Reading the interface of a minibinder for phosphopantetheine adenylyltransferase

The starting design is a 79-residue minibinder that lays its fourth strand alongside a strand of its target, phosphopantetheine adenylyltransferase from Sutterellaceae, while its first helix covers the adjoining surface. All structures and outcomes described here are computed predictions, and none has been measured.

Target sequence: MTIAIYAGTFDPFTLGHEDVLDRARQIFDEVIVAVAADTGRNTFFSFEERVDLARRSLAGIKGVRVVGFEGLLSEFVKATGASVLIRGVRNGSDFDYETRMACVNHALNSNVQTIFFPPINGTQSISGSLVREIHRLGGDVSAFVSPIVSQALEAKRSGAQE

Starting design: GVKYREEGKVSYYEYFDENGEISEVLIAVYNDKKEPVLRILLHMDSEKARKLAKKIMKKLVKKYGEDMKKIYERIFEGR

This is the structural model for those sequences.
């Protein structure tokens, strides 16, 4: 059994993240989408919101589970028994950084290997930070996120409860 | 040292430790438009890491076919 982990802040979960997950599901029978609580900076959505948005965006998809985690990714990976880390990479500098992190993660847990998914079909620019920036400037993000995430962004703007 | 190889739509680098053994393999898979669609860093610096790398490569052979199979055979079956 090979359990793969796709970890990130997911603030919010985007169609770019969905693309990575869809491609990972074609290789691995089980993928855990691991939402990080400890991001080191202010996030637009709370930890609980980020978990909920990812979970609802992926509802009904077989072989996928969304789990929140606190602390170090390497310790979470050990706890789950996962042996594969999945990373989305956008460009060459992302890849250089991610390769160094893969070496660090392997040094911390020798039972782990890393797989990188470059963007395809024009998805390379869809990131949480881009979505947040467009939203802050009053732009329409419906092309970049699920309807569930789009509604959550609008609710933050209007101050709506829930 | 480092060795670079290509098999159709798949390219890879073999990295060697001080004892001349493969310690890592960096693989890239391309589509028909020559765009990268997957990259993999496989650590092979222990028997356990090598076993896991082999297991992952078997899954990749199923998805990416003959080009990946040739790489699998070279790395894991002594060519």
């Amino acid at each position: 059994m090979t359990i793969a982990i796709y970890a990130g802040t997911f603030d919010p979960f985007t169609l770019g993240h969905e693309d990575v997950l869809d491609r990972a599901r074609q290789i691995f029978d089980e993928v855990i989408v691991a939402v990080a609580a400890d991001t080191g900076r202010n996030t637009f959505f709370s930890f609980e919101e980020r978990v909920d948005l990812a979970r609802r965006s992926l509802a009904g998809i077989k072989g996928v589970r969304v789990v929140g985690f606190e602390g170090l990714l390497s310790e979470f990976v050990k706890a789950t028994g996962a042996s594969v880390l999945i990373r989305g990479v956008r460009n060459g500098s992302d890849f250089d950084y991610e390769t160094r992190m893969a070496c660090v993660n392997h040094a911390l847990n020798s039972n782990v290997q890393t797989i990188f998914f470059p963007p395809i079909n024009g998805t390379q620019s869809i990131s949480g930070s881009l979505v947040r920036e467009i939203h802050r400037l009053g732009g329409d993000v419906s092309a970049f996120v699920s309807p569930i995430v789009s509604q959550a962004l609008e609710a933050k703007r209007s101050g709506a409860q829930e | 040292g480092v060795k670079y190889r290509e098999e159709g739509k798949v390219s890879y680098y073999e990295y060697f430790d001080e004892n001349g053994e493969i310690s890592e393999v960096l693989i890239a898979v391309y589509n028909d438009k020559k765009e990268p669609v997957l990259r993999i860093l496989l650590h092979m610096d222990s028997e356990k890491a090598r076993k896991l790398a082999k297991k992952i490569m078997k899954k990749l052979v199923k998805k990416y076919g003959e080009d990946m199979k040739k790489i699998y055979e070279r790395i894991f079956e002594g060519r």

The backbones of binder Arg39 and Leu41 hydrogen-bond to those of target Phe116 and Thr114, pairing the strands. Binder Leu38 and Ile40 rest against target Ile115, while the binder's helix runs from target Asn111 and Gln113 across to Gln26 and Ile27. Each design below is built on, and compared with, the best so far, called the working design.

1. What does His43Phe/Lys63Arg/Lys69Leu do, given that binder His43 lies against target Cys103, His106 and Gln113, Lys63 meets target Gln26 and Ile27, and Lys69 has no lasting contact? The design ranks about the same and is not kept. Phe43 adds target Ala102, Arg63 keeps the hydrogen bond to target Gln26 but leaves Ile27, and Leu69 stays out of the interface. Small gains and losses may cancel.

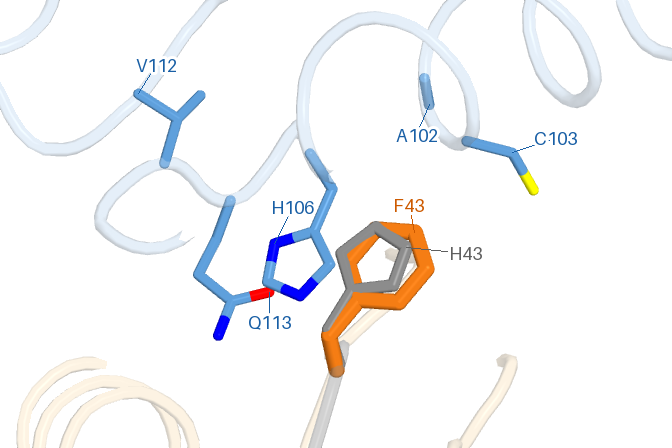
His43Phe beside target Ala102, Cys103, His106 and Gln113, with the old side chain gray, the new one orange and target residues blue. The close-ups each come from a single predicted structure, whose polar contacts are dashed; the text follows the consensus of the predictions, so the two can differ.

2. Binder Ala53, in the first helix, only grazes target Gln113, so what follows from Ala53Gln? It is predicted to be very harmful. Gln53 packs against target Gln113 and hydrogen-bonds to it, but binder Ala49 loses its backbone hydrogen bond to that residue, and binder Lys55 its bond to target Met1. The longer side chain probably crowds a spot where the helix needs to sit close.

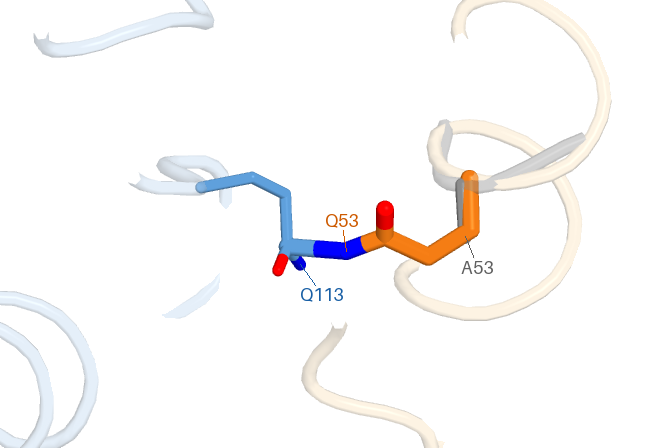
Ala53Gln with target Gln113.

3. How does Leu38His fare on the pairing strand, where the leucine rests on target Ile115 and Phe117? It scores below the working design. His38 keeps both neighbors and even reaches target Ile27. All are hydrophobic, however, so a likely cost is burying a polar ring among side chains that cannot hydrogen-bond to it.

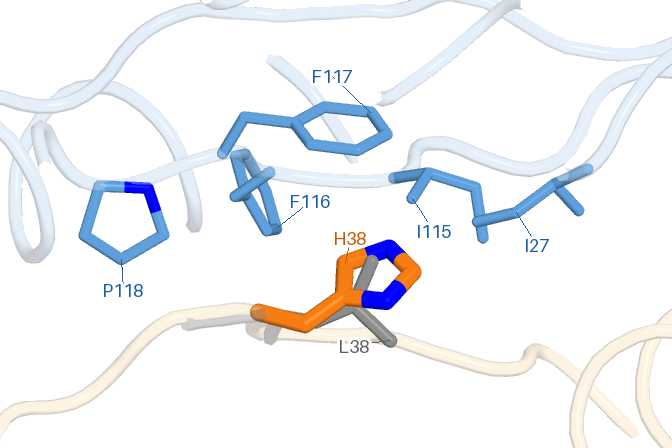
Leu38His among target Ile27, Ile115 and Phe117.

4. What about Leu38Trp/His43Thr/Lys63Met, which changes the binder residues facing target Ile115 and Phe117, the patch around His106, and Gln26 and Ile27, respectively? This design ranks far worse. It cannot be placed reliably on the target, so there are no new contacts to read. Tryptophan may be too bulky at position 38, but any of the edits could be responsible.

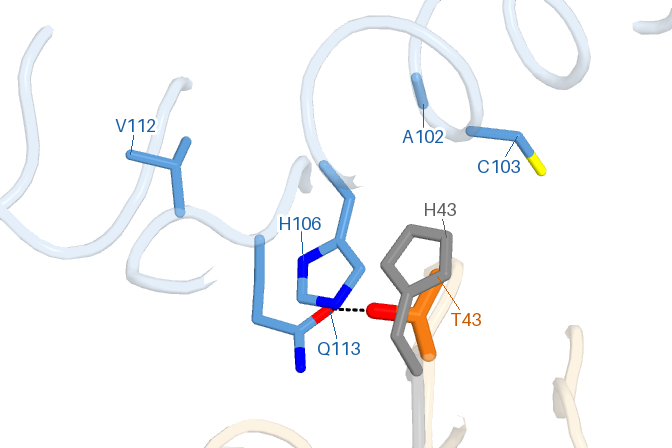
His43Thr with target Cys103, His106 and Gln113.

5. Binder Lys63 reaches from the first helix to hydrogen-bond with target Gln26 and lean on Ile27, so what happens with Lys63Ser? The edit is predicted to be harmless, though no improvement, and the working design stands. The short serine hardly reaches either residue, which suggests that the lysine's contacts contribute little.

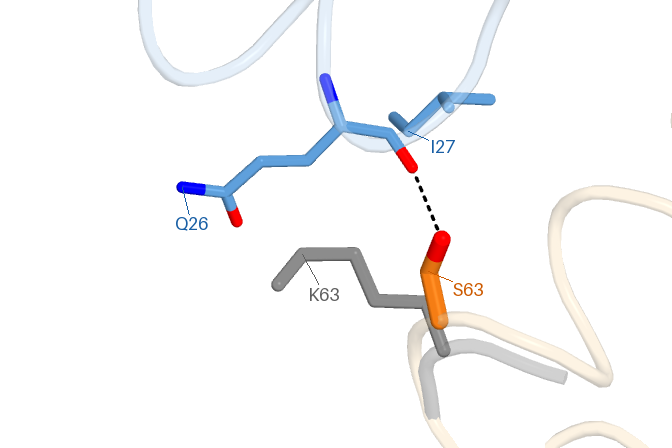
Lys63Ser near target Gln26 and Ile27.

6. What comes of Arg39Trp, at a strand position where the arginine lies against target Phe95 and Phe116? The ranking hardly moves, and the edit is set aside. Trp39 preserves those contacts and the backbone pairing and adds target Val89 and Pro118. An aromatic ring looks suited to this nonpolar patch, yet touching more of it brings no clear gain here.

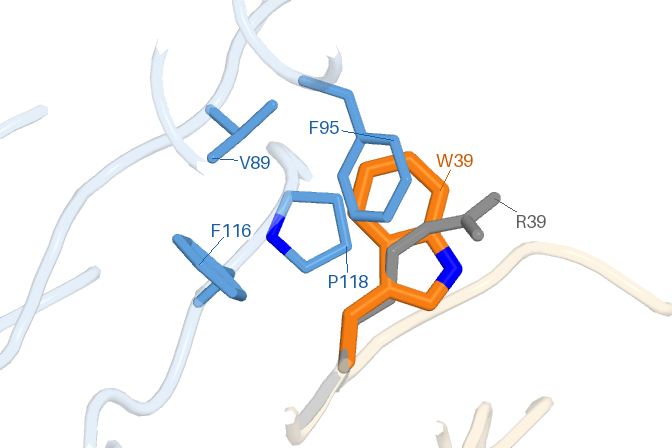
Arg39Trp with target Val89, Phe95, Phe116 and Pro118.

7. And how does Arg39Tyr do, replacing the same arginine against target Phe95 and Phe116? It is computed to be favorable and enters the working design. Tyr39 keeps the backbone pairing and, like tryptophan, adds target Val89 and Pro118. The contacts alone therefore do not separate the two. Perhaps the smaller ring fits this hydrophobic patch more comfortably.

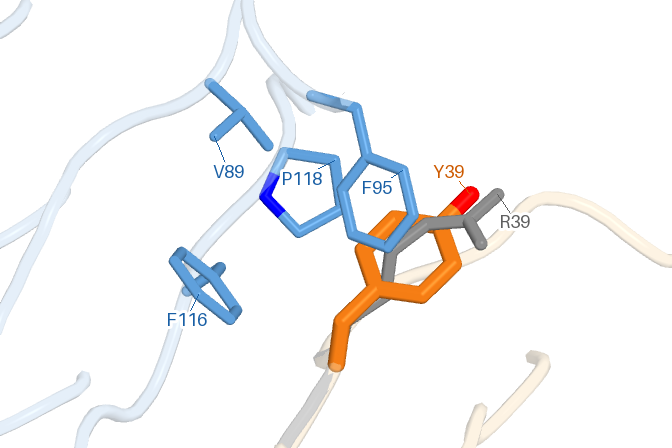
Arg39Tyr with target Val89, Phe95, Phe116 and Pro118.

8. Next along the strand, binder Ile40 presses against target Ile115, so what is the effect of Ile40Ala? The design scores far above the working design and replaces it. Ala40 only brushes target Thr114 and Ile115, so added contact does not explain the gain. One plausible reading is that the branched isoleucine is too large for this spot, and that a methyl group lets the paired strands settle with less strain.

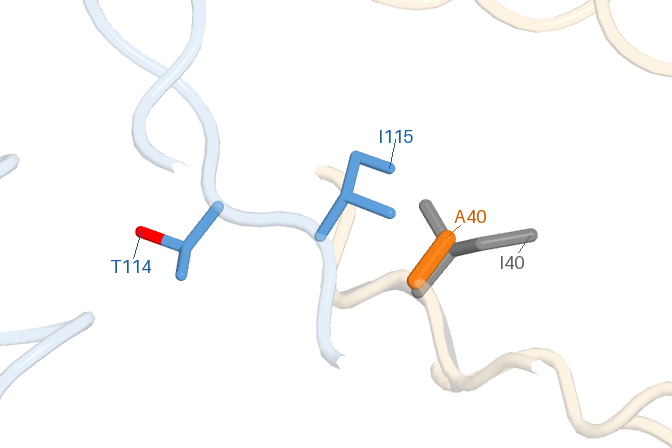
Ile40Ala opposite target Thr114 and Ile115.

9. Does Tyr64Phe matter, where the tyrosine in the binder's first helix makes only glancing contact with target Ile27? It is computed to be neutral and is not adopted here. Phe64 touches Ile27 just as lightly, so the hydroxyl group seems to do little at the interface.

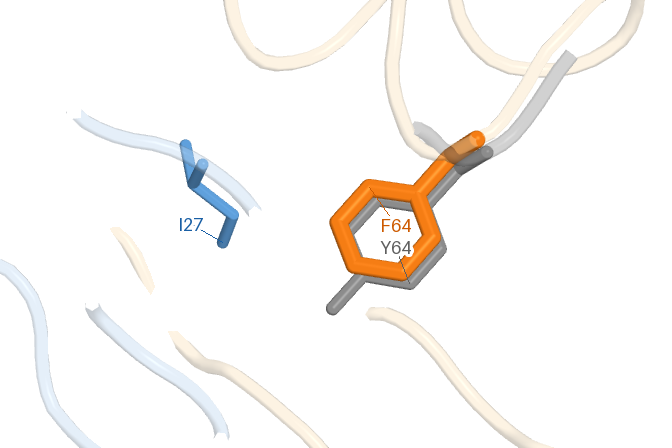
Tyr64Phe near target Ile27.

10. What does Ala49Ser bring to a helix position whose backbone hydrogen-bonds to target Gln113? The result is about level, so alanine stays. Ser49 retains the bond, as expected for an interaction made by the main chain. Neighboring binder Lys48 also picks up packing and a hydrogen bond with target Asn111, without evident benefit.

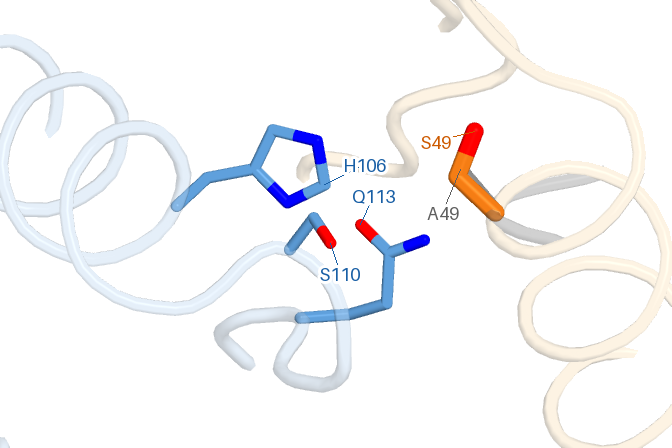
Ala49Ser with target His106, Ser110 and Gln113.

11. In the working design, binder Lys55 only skims target Met1 and Thr2, so how does Lys55Val compare? It ranks about the same and is left behind. Val55 keeps a faint contact with target Thr2. This helix position appears too peripheral for its length or charge to count for much.

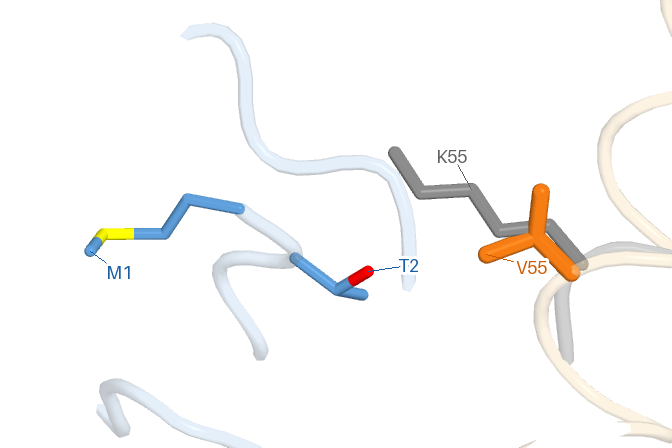
Lys55Val beside target Met1 and Thr2.

12. What happens with Glu35Gln/Pro36Ile/Leu41Gln, when loop residue Glu35 has no stable partner, Pro36 sits on target Pro118, and strand residue Leu41 pairs with target Thr114? Together the edits are predicted to be harmless, with no gain to carry forward. Gln35 comes just within reach of target Ile120 and Asn121, Ile36 still meets target Pro118, and Gln41 adds target Thr99. The backbone pairing survives, which may explain the tolerance.

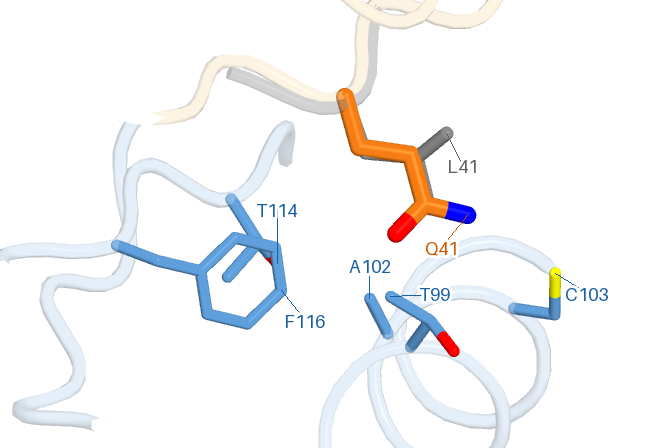
Leu41Gln with target Thr99, Thr114 and Phe116.

13. How does Leu38Met/Ala49Asn/Lys59Asn fare, given that Leu38 covers target Ile115 and Phe117, Ala49 bonds to target Gln113, and helix residue Lys59 now forms a salt bridge with target Asp29? The combination is computed to be unfavorable. Met38 keeps the leucine's neighbors, but Asn49 and Asn59 trade the old interactions for hydrogen bonds to the target backbone at Ser110 and Ile27. Binder His43 also loses target Cys103, and binder Leu52 loses target Asn111 and Val112. A shifted helix or the missing charge pair could be the cause, though no edit is isolated.

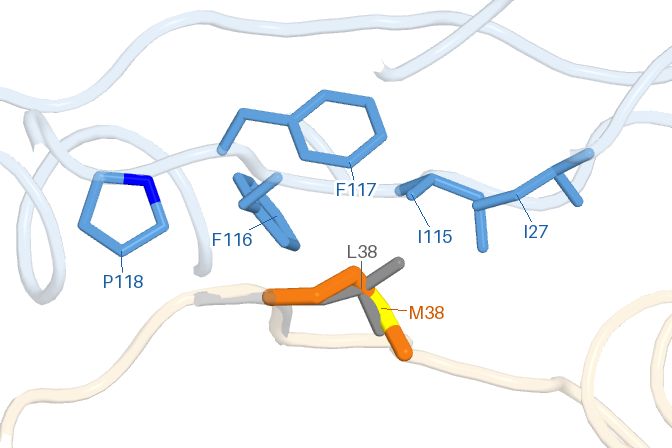
Leu38Met among target Ile27, Ile115 and Phe117.

14. What of Glu24Lys/Lys48Gln/Tyr64Phe, at positions in the binder's third strand and first helix that lightly touch target Cys103, Asn111 and Ile27, respectively? This design ranks better and becomes the working design. Each new residue touches the same partner just as lightly, so the contacts do not explain the result. Tyr64Phe alone is neutral in design 9, which points to the charge changes or to the combination.

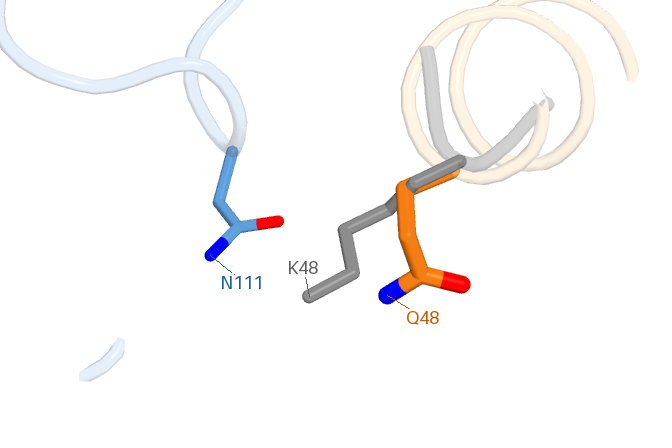
Lys48Gln beside target Asn111.

15. Where does Pro36Ile/Leu38His/Lys63Arg land, replacing the binder residues that meet target Pro118, Ile115 and Phe117, and Gln26 and Ile27, respectively? It scores far below the working design. Ile36 and Arg63 preserve their predecessors' contacts, whereas His38 holds target Phe117 but loses Ile115. Histidine is the likeliest culprit, since it is harmful alone in design 3 and the other edits appear in neutral combinations, but they may add to the damage.

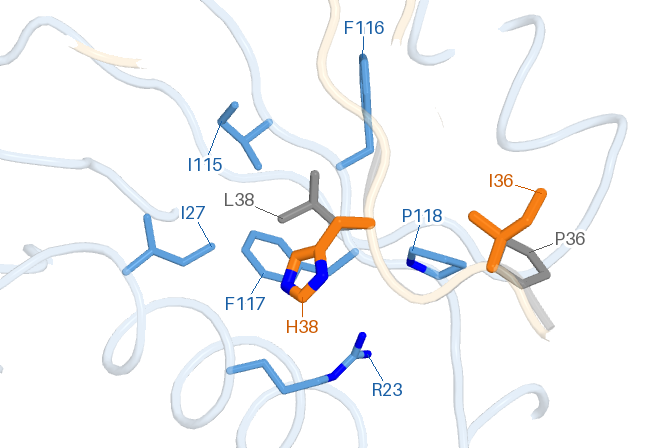
Leu38His and Pro36Ile with target Ile115, Phe117 and Pro118.

16. Binder Lys33 sits in a loop at the fringe of target Asn121, so what does Lys33Tyr change? Very little is predicted to change, and lysine is retained. Tyr33 makes no consistent contact with the target, presumably because the loop offers its ring no surface to lie on.

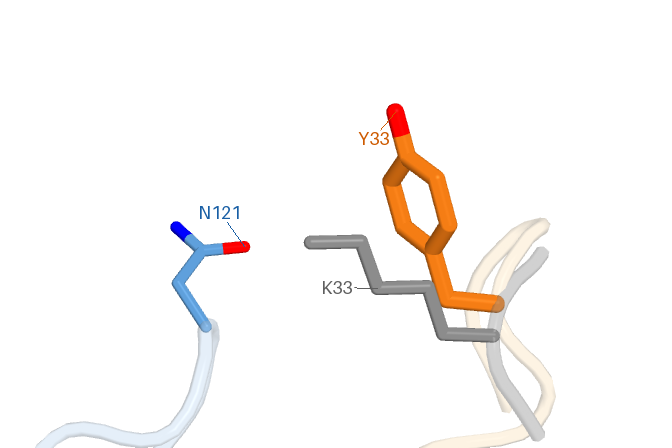
Lys33Tyr near target Asn121.

17. What follows from Leu52Pro in the first helix, where the leucine nestles against target Ser83, Asn111, Val112 and Gln113? The design ranks about level and is not adopted. Pro52 keeps only target Ser83 and Asn111, while binder His43 and Lys59 lose packing against target Gln113 and Thr2, respectively. Proline also tends to disrupt helices, so neither the contacts nor general chemistry explains this tolerance.

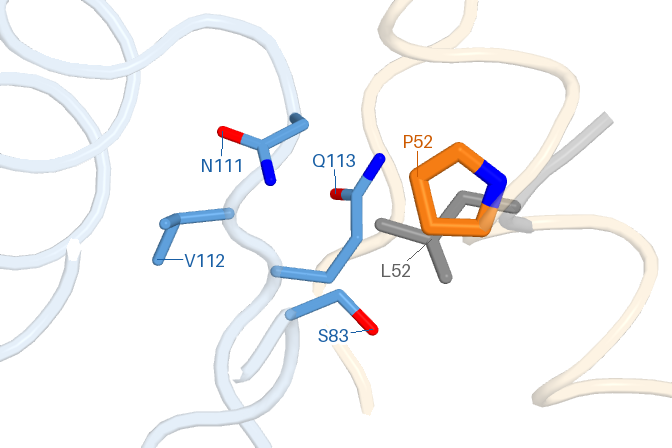
Leu52Pro with target Ser83, Asn111, Val112 and Gln113.

The best design overall is design 14, which carries Glu24Lys/Arg39Tyr/Ile40Ala/Lys48Gln/Tyr64Phe. It ranks far better than the start, and its interface is predicted with confidence.

Final design: GVKYREEGKVSYYEYFDENGEISKVLIAVYNDKKEPVLYALLHMDSEQARKLAKKIMKKLVKKFGEDMKKIYERIFEGR

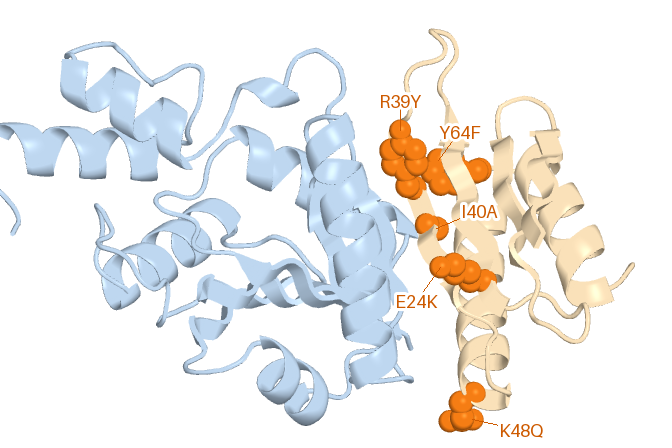
The whole final complex, with the target pale blue, the binder pale orange and the side chains that differ from the start as orange spheres.

The predictions favor a binder whose strand pairs with target Thr114 and Phe116 through the backbones of positions 41 and 39, with carefully sized side chains along it. Leucine is the preferred residue of those tried at 38, against target Ile115 and Phe117. Tyrosine at 39, over target Val89, Phe95, Phe116 and Pro118, improves on arginine where tryptophan does not. A small alanine at 40 is strongly preferred to isoleucine.

Around this core, the modelled interface keeps binder His43 against target Cys103 and His106, Ala49 and Ala53 close to target Gln113, and Lys59 paired with target Asp29. Binder Leu52, Ile56 and Leu60 supply the helix's nonpolar face, although position 52 tolerates proline. Binder Lys24, Gln48 and Phe64 are favored as a set, while the single edits at 33, 55 and 63 make little difference. The predictions argue against a polar ring at 38, extra bulk at 40 and a long side chain at 53, even when such a residue touches more of the target.